# A minibinder against an MmcQ/YjbR family protein

The starting design was a 93-residue minibinder whose second helix lay against a largely helical patch of an MmcQ/YjbR family DNA-binding protein from Cellulosilyticum. All structures and binding effects described here were computed, and none was measured.

Target sequence: MIPREAIKEFCLTLPGAYLDYPFDEEWQALRIRENHKSFAFIFKHQGKLYVNVKCEPLKAQFLREMYLQIIPGYHMNKKHWNSIVVDEDLSEGLLWQLIKESHELVYPKKKVKKNE

Starting design: MTKEKIEALKELKKKLIKEYNKKEADFVSFVLLFATLYVILSEKAKAIVNKDFFELQYPGMSVKFNLKDQSNKSIKKAFKDMIKLADKVLKEN

A model of the two together, with the target as the first chain:
């Protein structure tokens, strides 16, 4: 089972990532310094460890059908957020990729305009 | 198809080729790339997902994966089929 500390450490390697506690010590929010938006939340509920991530709506629905660990976002907009149950069977590679994709979605968008 | 989706499809094709060329296929990468292909093509494509298979149905071509056969050969074939679909769509646009 992937420990909470490993998930937090992975999130903090991503550009601009910082740790915040928007509600209490249990809910860890991983945010981006550039816009202060959250790309992941790490929390326990009813003895289970969860990671909330943002996802494109159609992709989110597809993933929920493929993986038992992926469910509609707990305490989040369910269209754009999934909850990932961090259990013994969860693929580490899947978790890292979903976190990276969420970070990319939340990270400040480049304008089409050039900086020349 | 928008210019943005055309460019996204070109980038996805590069990733599909990279995965296809790996010695060992990665099922997680396959699922995530399949989902991304569906999102890009969603105006014309339909996806069917159940315990036995998933399928991307596009006019004139479908890509189907048997979930009961996750062998390296089966996953690589699915990558190849997705590359073919990407090529077909890019030719049409």
């Amino acid at each position: 089972m992937i420990p909470r500390e490993a998930i937090k450490e992975f999130c903090l390697t991503l550009p601009g990532a910082y740790l915040d506690y928007p509600f209490d010590e249990e809910w860890q929010a991983l945010r981006i310094r550039e816009n202060h938006k959250s790309f992941a939340f790490i929390f326990k509920h009813q003895g289970k460890l969860y990671v909330n991530v943002k996802c494109e709506p159609l992709k989110a629905q597809f993933l929920r059908e493929m993986y038992l660990q992926i469910i509609p976002g707990y305490h989040m907009n369910k269209k754009h957020w999934n909850s990932i149950v961090v259990d013994e069977d969860l693929s580490e590679g899947l978790l890292w990729q979903l976190i990276k994709e969420s970070h990319e979605l939340v990270y400040p968008k480049k304008k089409v305009k050039k900086n020349e | 198809m928008t210019k943005e989706k055309i460019e996204a499809l070109k980038e996805l094709k590069k990733k599909l080729i990279k995965e296809y060329n790996k010695k060992e296929a990665d099922f997680v990468s396959f699922v995530l790339l399949f989902a991304t292909l569906y999102v890009i093509l969603s105006e014309k494509a339909k996806a069917i997902v159940n315990k036995d298979f998933f399928e991307l149905q596009y006019p004139g071509m479908s890509v189907k994966f048997n979930l009961k056969d996750q062998s390296n050969k089966s996953i690589k074939k699915a990558f190849k089929d997705m590359i073919k679909l990407a090529d077909k769509v890019l030719k049409e646009n």

Along that helix, binder V28 met target L94, V31 met M66 and Y67, and L32 sat against L63, L94 and Q97. Binder F34 and A35 touched target F62, while A35 and V39 flanked target K59, which was hydrogen-bonded to binder T36. Binder Y38 reached target L58, and V39 also reached E56. Outside the helix, binder V49, F54 and L67 gathered around target M66.

Each step was compared with the working design, the best one up to that point.

## Step 1: A35F and V39S

A35F with V39S was computed to be strongly unfavorable. Both positions had faced target K59, and the variant could not be placed reliably on the target. The ring may have crowded target K59 and F62, or serine may have given up useful nonpolar surface; the pair left this open.

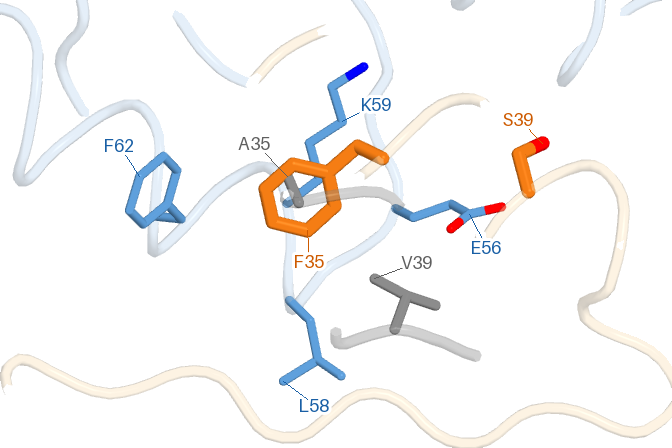
A35F and V39S with target E56, L58, K59 and F62; close-ups show old side chains in gray, new ones in orange and target residues in blue. These views use one predicted model apiece and draw its polar contacts as dashes; a bond that most other predictions lack is treated as absent in the text.

## Step 2: V49F

V49F, in the first strand, was predicted to weaken binding. Valine had touched target F62, E65 and M66, whereas phenylalanine kept F62 and E65 but lost M66. The larger ring apparently fitted this spot less well.

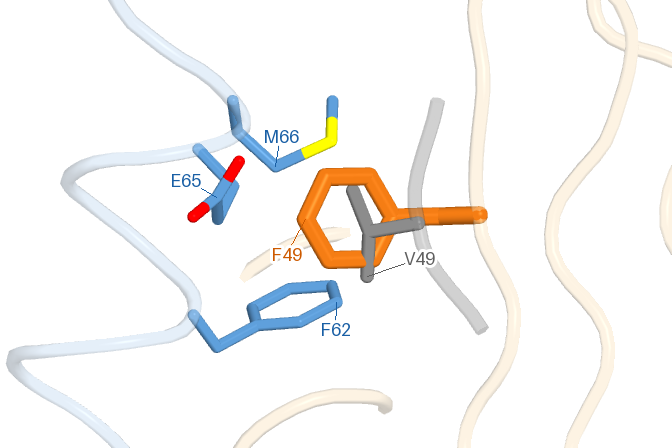
V49F with target F62, E65 and M66.

## Step 3: V28A

With V28A the modelled interaction got weaker. Valine had rested on target L94, and the alanine variant had no dependable placement. A lone methyl group was probably too short to cover that leucine.

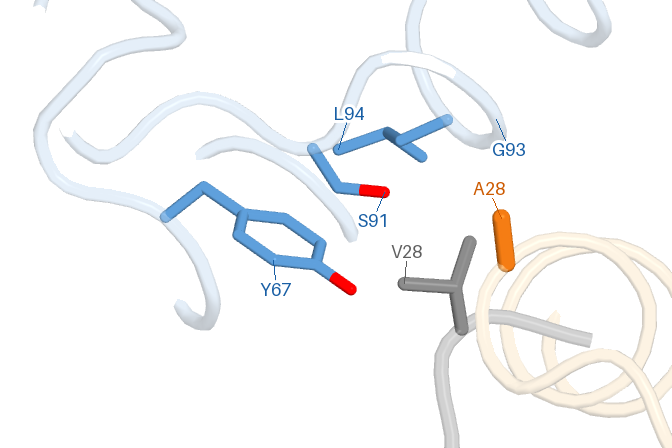
V28A with target Y67, S91, G93 and L94.

## Step 4: L32I

L32I scored below the working design. Isoleucine kept target Q97 but lost L63 and L94, and binder V49 parted from target E65. The two side chains are equally large, so branching next to the backbone likely cost the reach needed to meet the target leucines.

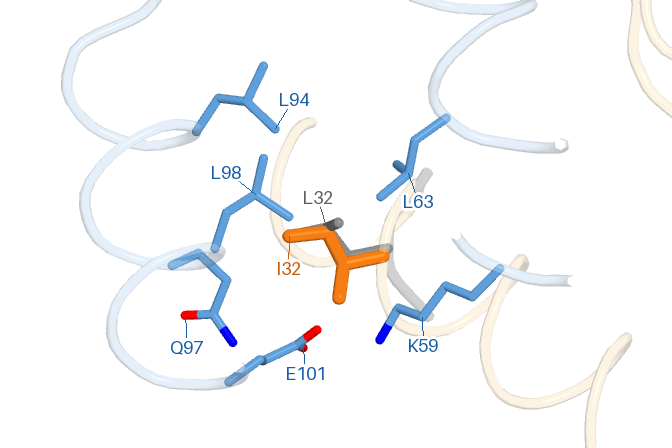
L32I with target K59, L63, L94, Q97, L98 and E101.

## Step 5: S42M

S42M, in the loop after the second helix, was predicted to weaken binding greatly. Serine had only grazed target L58, and with methionine the binding mode became uncertain. So faint a contact did not explain so large a loss, although the loop may have needed a small polar residue.

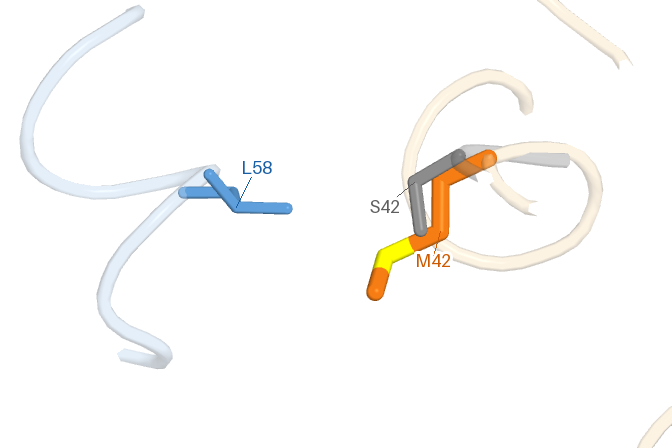
S42M beside target L58.

## Step 6: L32V and V39I

L32V with V39I scored far below the working design. No trustworthy arrangement remained to show the fate of their contacts. Valine at 32 is branched like isoleucine and shorter still, so it plausibly missed target L63 and L94, but the extra bulk at 39 could also have contributed.

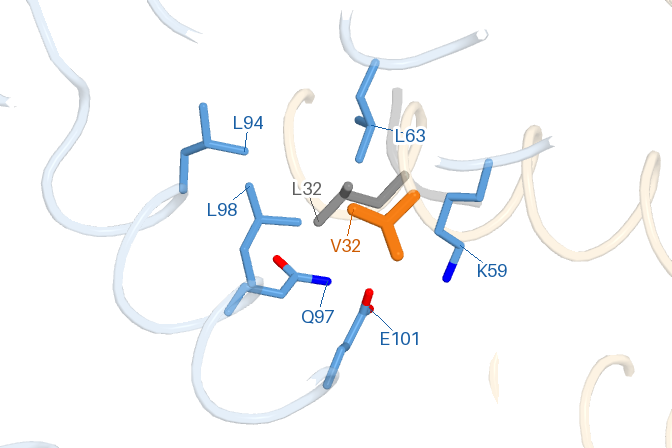
L32V with target K59, L63, L94, Q97, L98 and E101.

## Step 7: V28T and L32N

The modelled interaction got much weaker with V28T and L32N. Both original side chains had covered target L94, and the variant's position on the target was unresolved. Polar groups on this nonpolar patch would probably shed water without finding hydrogen-bond partners.

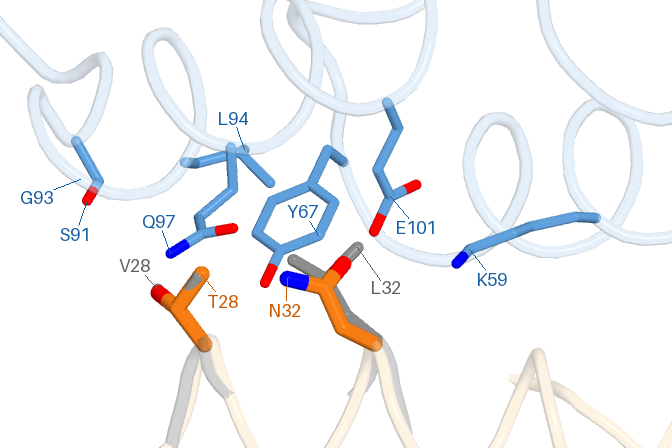
L32N and V28T, laid onto the earlier design's pose, with target K59, Y67, S91, G93, L94, Q97 and E101.

## Step 8: V28Y and A35Y

V28Y with A35Y was computed to be highly unfavorable. Tyrosines replaced compact residues facing target L94 and the K59/F62 surface, and no convincing complex formed. Either ring might have held the helix away from the target.

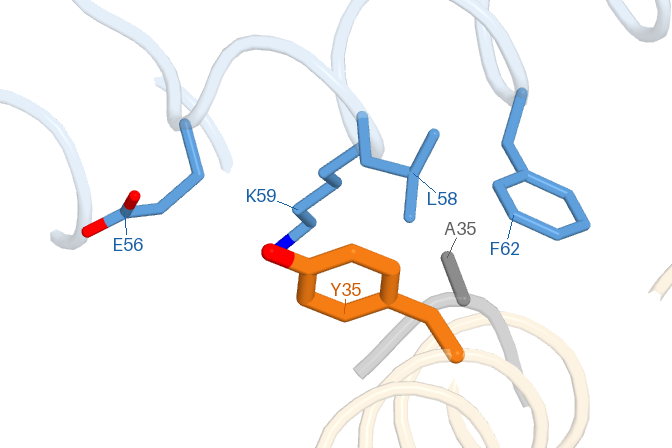
A35Y with target E56, L58, K59 and F62.

## Step 9: V39L

V39L alone scored far below the working design. Valine had fitted against target E56 and K59, while the leucine variant found no well-defined position. Since both residues are hydrophobic, size or shape was the likelier cause.

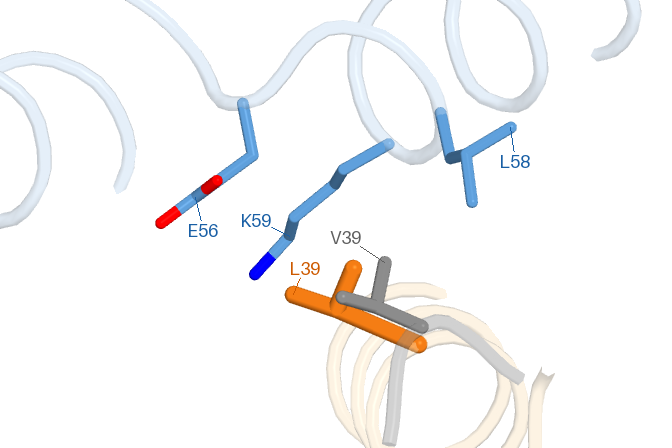
V39L with target E56, L58 and K59.

## Step 10: L32Q and A35T

Together, L32Q and A35T were predicted to weaken binding sharply. The placement again became unreliable. Glutamine brought an amide toward the target leucines, and threonine added a branch where alanine had sat against target K59 and F62; either could have spoiled the fit.

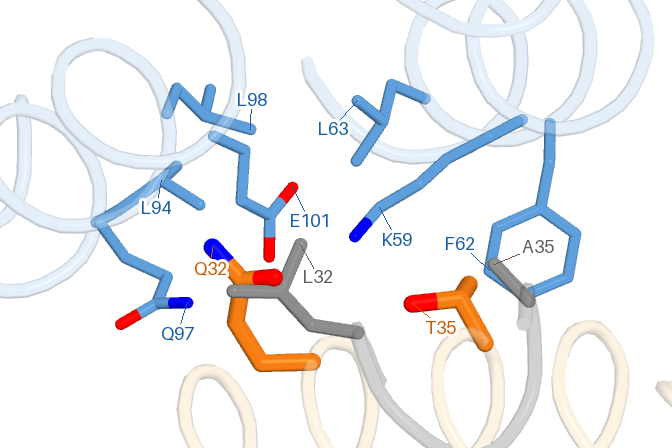
L32Q and A35T with target K59, F62, L63, L94, Q97, L98 and E101.

## Step 11: T36D

T36D was predicted to strengthen binding greatly. The hydrogen bond from threonine to target K59 became a salt bridge from aspartate. The new carboxylate also lay near the negative charge of target E101, but attraction to the lysine apparently outweighed that repulsion. T36D entered the working design.

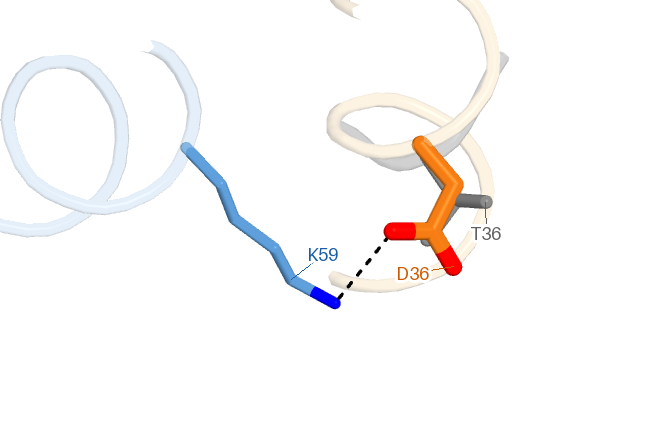
T36D with target K59.

## Step 12: A45S and A47L

A45S with A47L scored above the working design. Loop position 45 made no lasting target contact as either residue. In the first strand, L47 reached target F62, which alanine had not done. Binder V31 also gained F62, while V49 lost target M66. Fuller burial of the F62 ring was a plausible explanation, though neither change was tested alone. Both were carried forward.

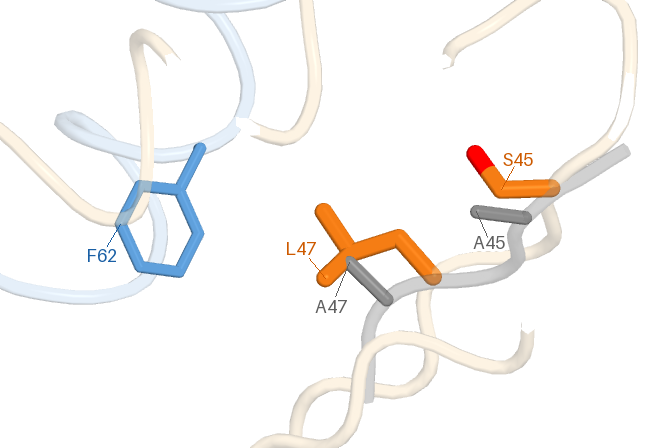
A47L and A45S with target F62.

## Step 13: D36Q and L47E

With D36Q and L47E the modelled interaction got far weaker, and the complex lost its defined arrangement. Neutral glutamine could not form the salt bridge to target K59, and glutamate put a charge where leucine had covered target F62. The loss could not be divided between them.

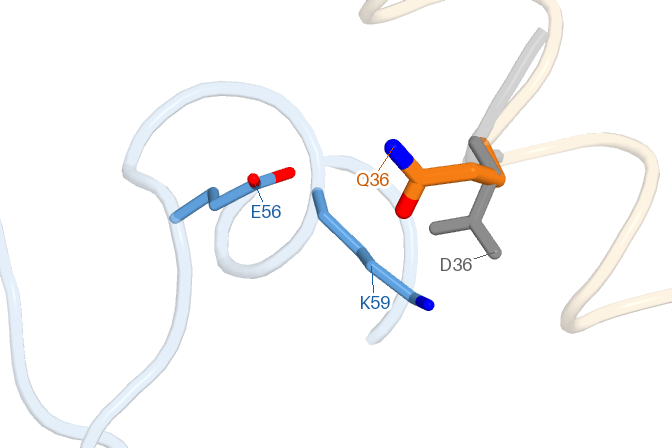
D36Q with target E56 and K59.

## Step 14: Y38V and V39R

Y38V with V39R was computed to be very unfavorable. Valine at 38 fell short of target L58, and arginine at 39 kept target E56 but lost K59. Binder D36 gained close contact with K59, while V31 lost target F62. Uncovering L58 and bringing a positive charge near K59 were both possible costs.

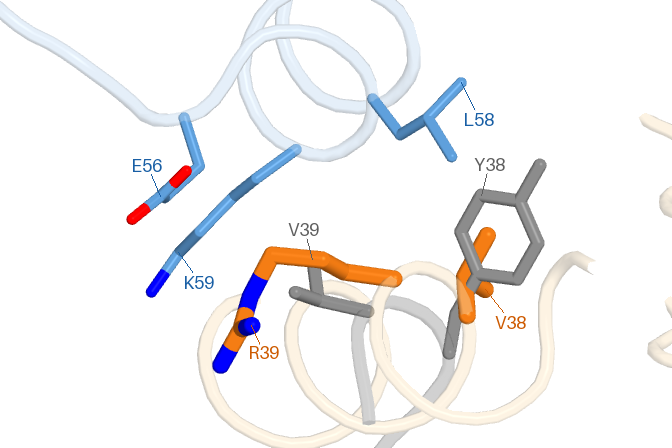
V39R and Y38V with target E56, L58 and K59.

## Step 15: A35G

A35G scored about level with the working design and was not kept. Glycine only brushed target K59 and F62, where alanine had sat snugly. The methyl group therefore seemed to add little. Given the earlier variants with larger residues here, smallness may have mattered more than contact.

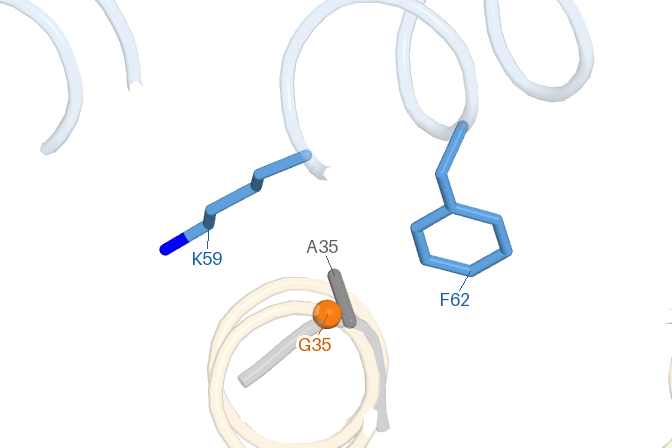
A35G with target K59 and F62.

## Step 16: Y38R and V39I

Y38R with V39I was predicted to weaken binding substantially. Arginine only skimmed target L58, while isoleucine kept the contacts with target E56 and K59. Binder F27 and L67 gained contact with target M66, without rescuing the result. Losing the ring over L58 was a reasonable suspect, but V39I was never tested alone.

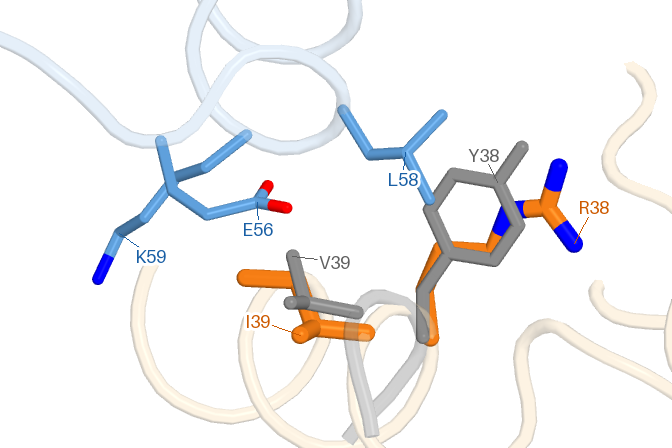
V39I and Y38R with target E56, L58 and K59.

## Step 17: K13L and V31I

K13L with V31I scored below the working design. Position 13, in the first helix, stayed clear of the target. Isoleucine at 31 retained target F62 and M66 but lost Y67, and binder F27 picked up M66. The added carbon may have shifted the local fit, though an indirect effect of K13L was not excluded.

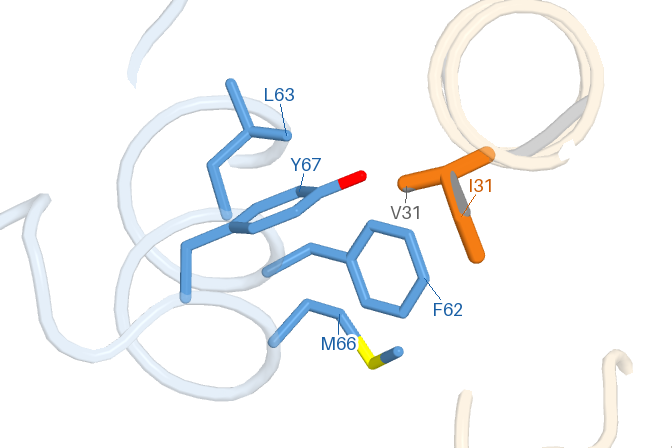
V31I with target F62, L63, M66 and Y67.

## The final design

The best design came from step 12 and carried T36D, A45S and A47L. It scored far above the starting design, and its interface was predicted with confidence.

Final design: MTKEKIEALKELKKKLIKEYNKKEADFVSFVLLFADLYVILSEKSKLIVNKDFFELQYPGMSVKFNLKDQSNKSIKKAFKDMIKLADKVLKEN

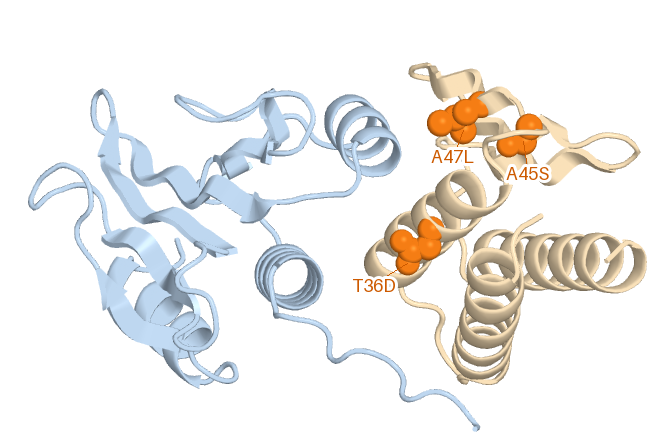
The whole final complex, with the target pale blue, the binder pale orange and side chains that differ from the start as orange spheres.

## What this target wants from a binder

The predictions favored a closely fitted nonpolar face with an acidic partner for target K59. Aspartate at binder position 36 supplied that partner, despite nearby target E101, and gave the clearest gain from a single change. Target F62 was the hydrophobic center, surrounded by binder V31, F34, A35, L47, V49 and F54. Leucine at 47 was favored in combination with serine at 45.

Elsewhere they favored the original shapes: V28 and L32 against target L94, V39 beside E56 and K59, V49 against F62 and E65, and small S42 in the loop. Paired changes also pointed, less firmly, to keeping Y38 over target L58, V31 against M66 and Y67, and alanine or glycine at 35.

They argued against bulk at binder positions 35, 39, 42 and 49, shortening at 28, and branching near the backbone at 32. Variants with polar groups facing target L94 or F62 also scored poorly, though each carried more than one change. Even swaps as mild as L32I and V39L were predicted to weaken binding, so hydrophobic side chains were not interchangeable on this surface.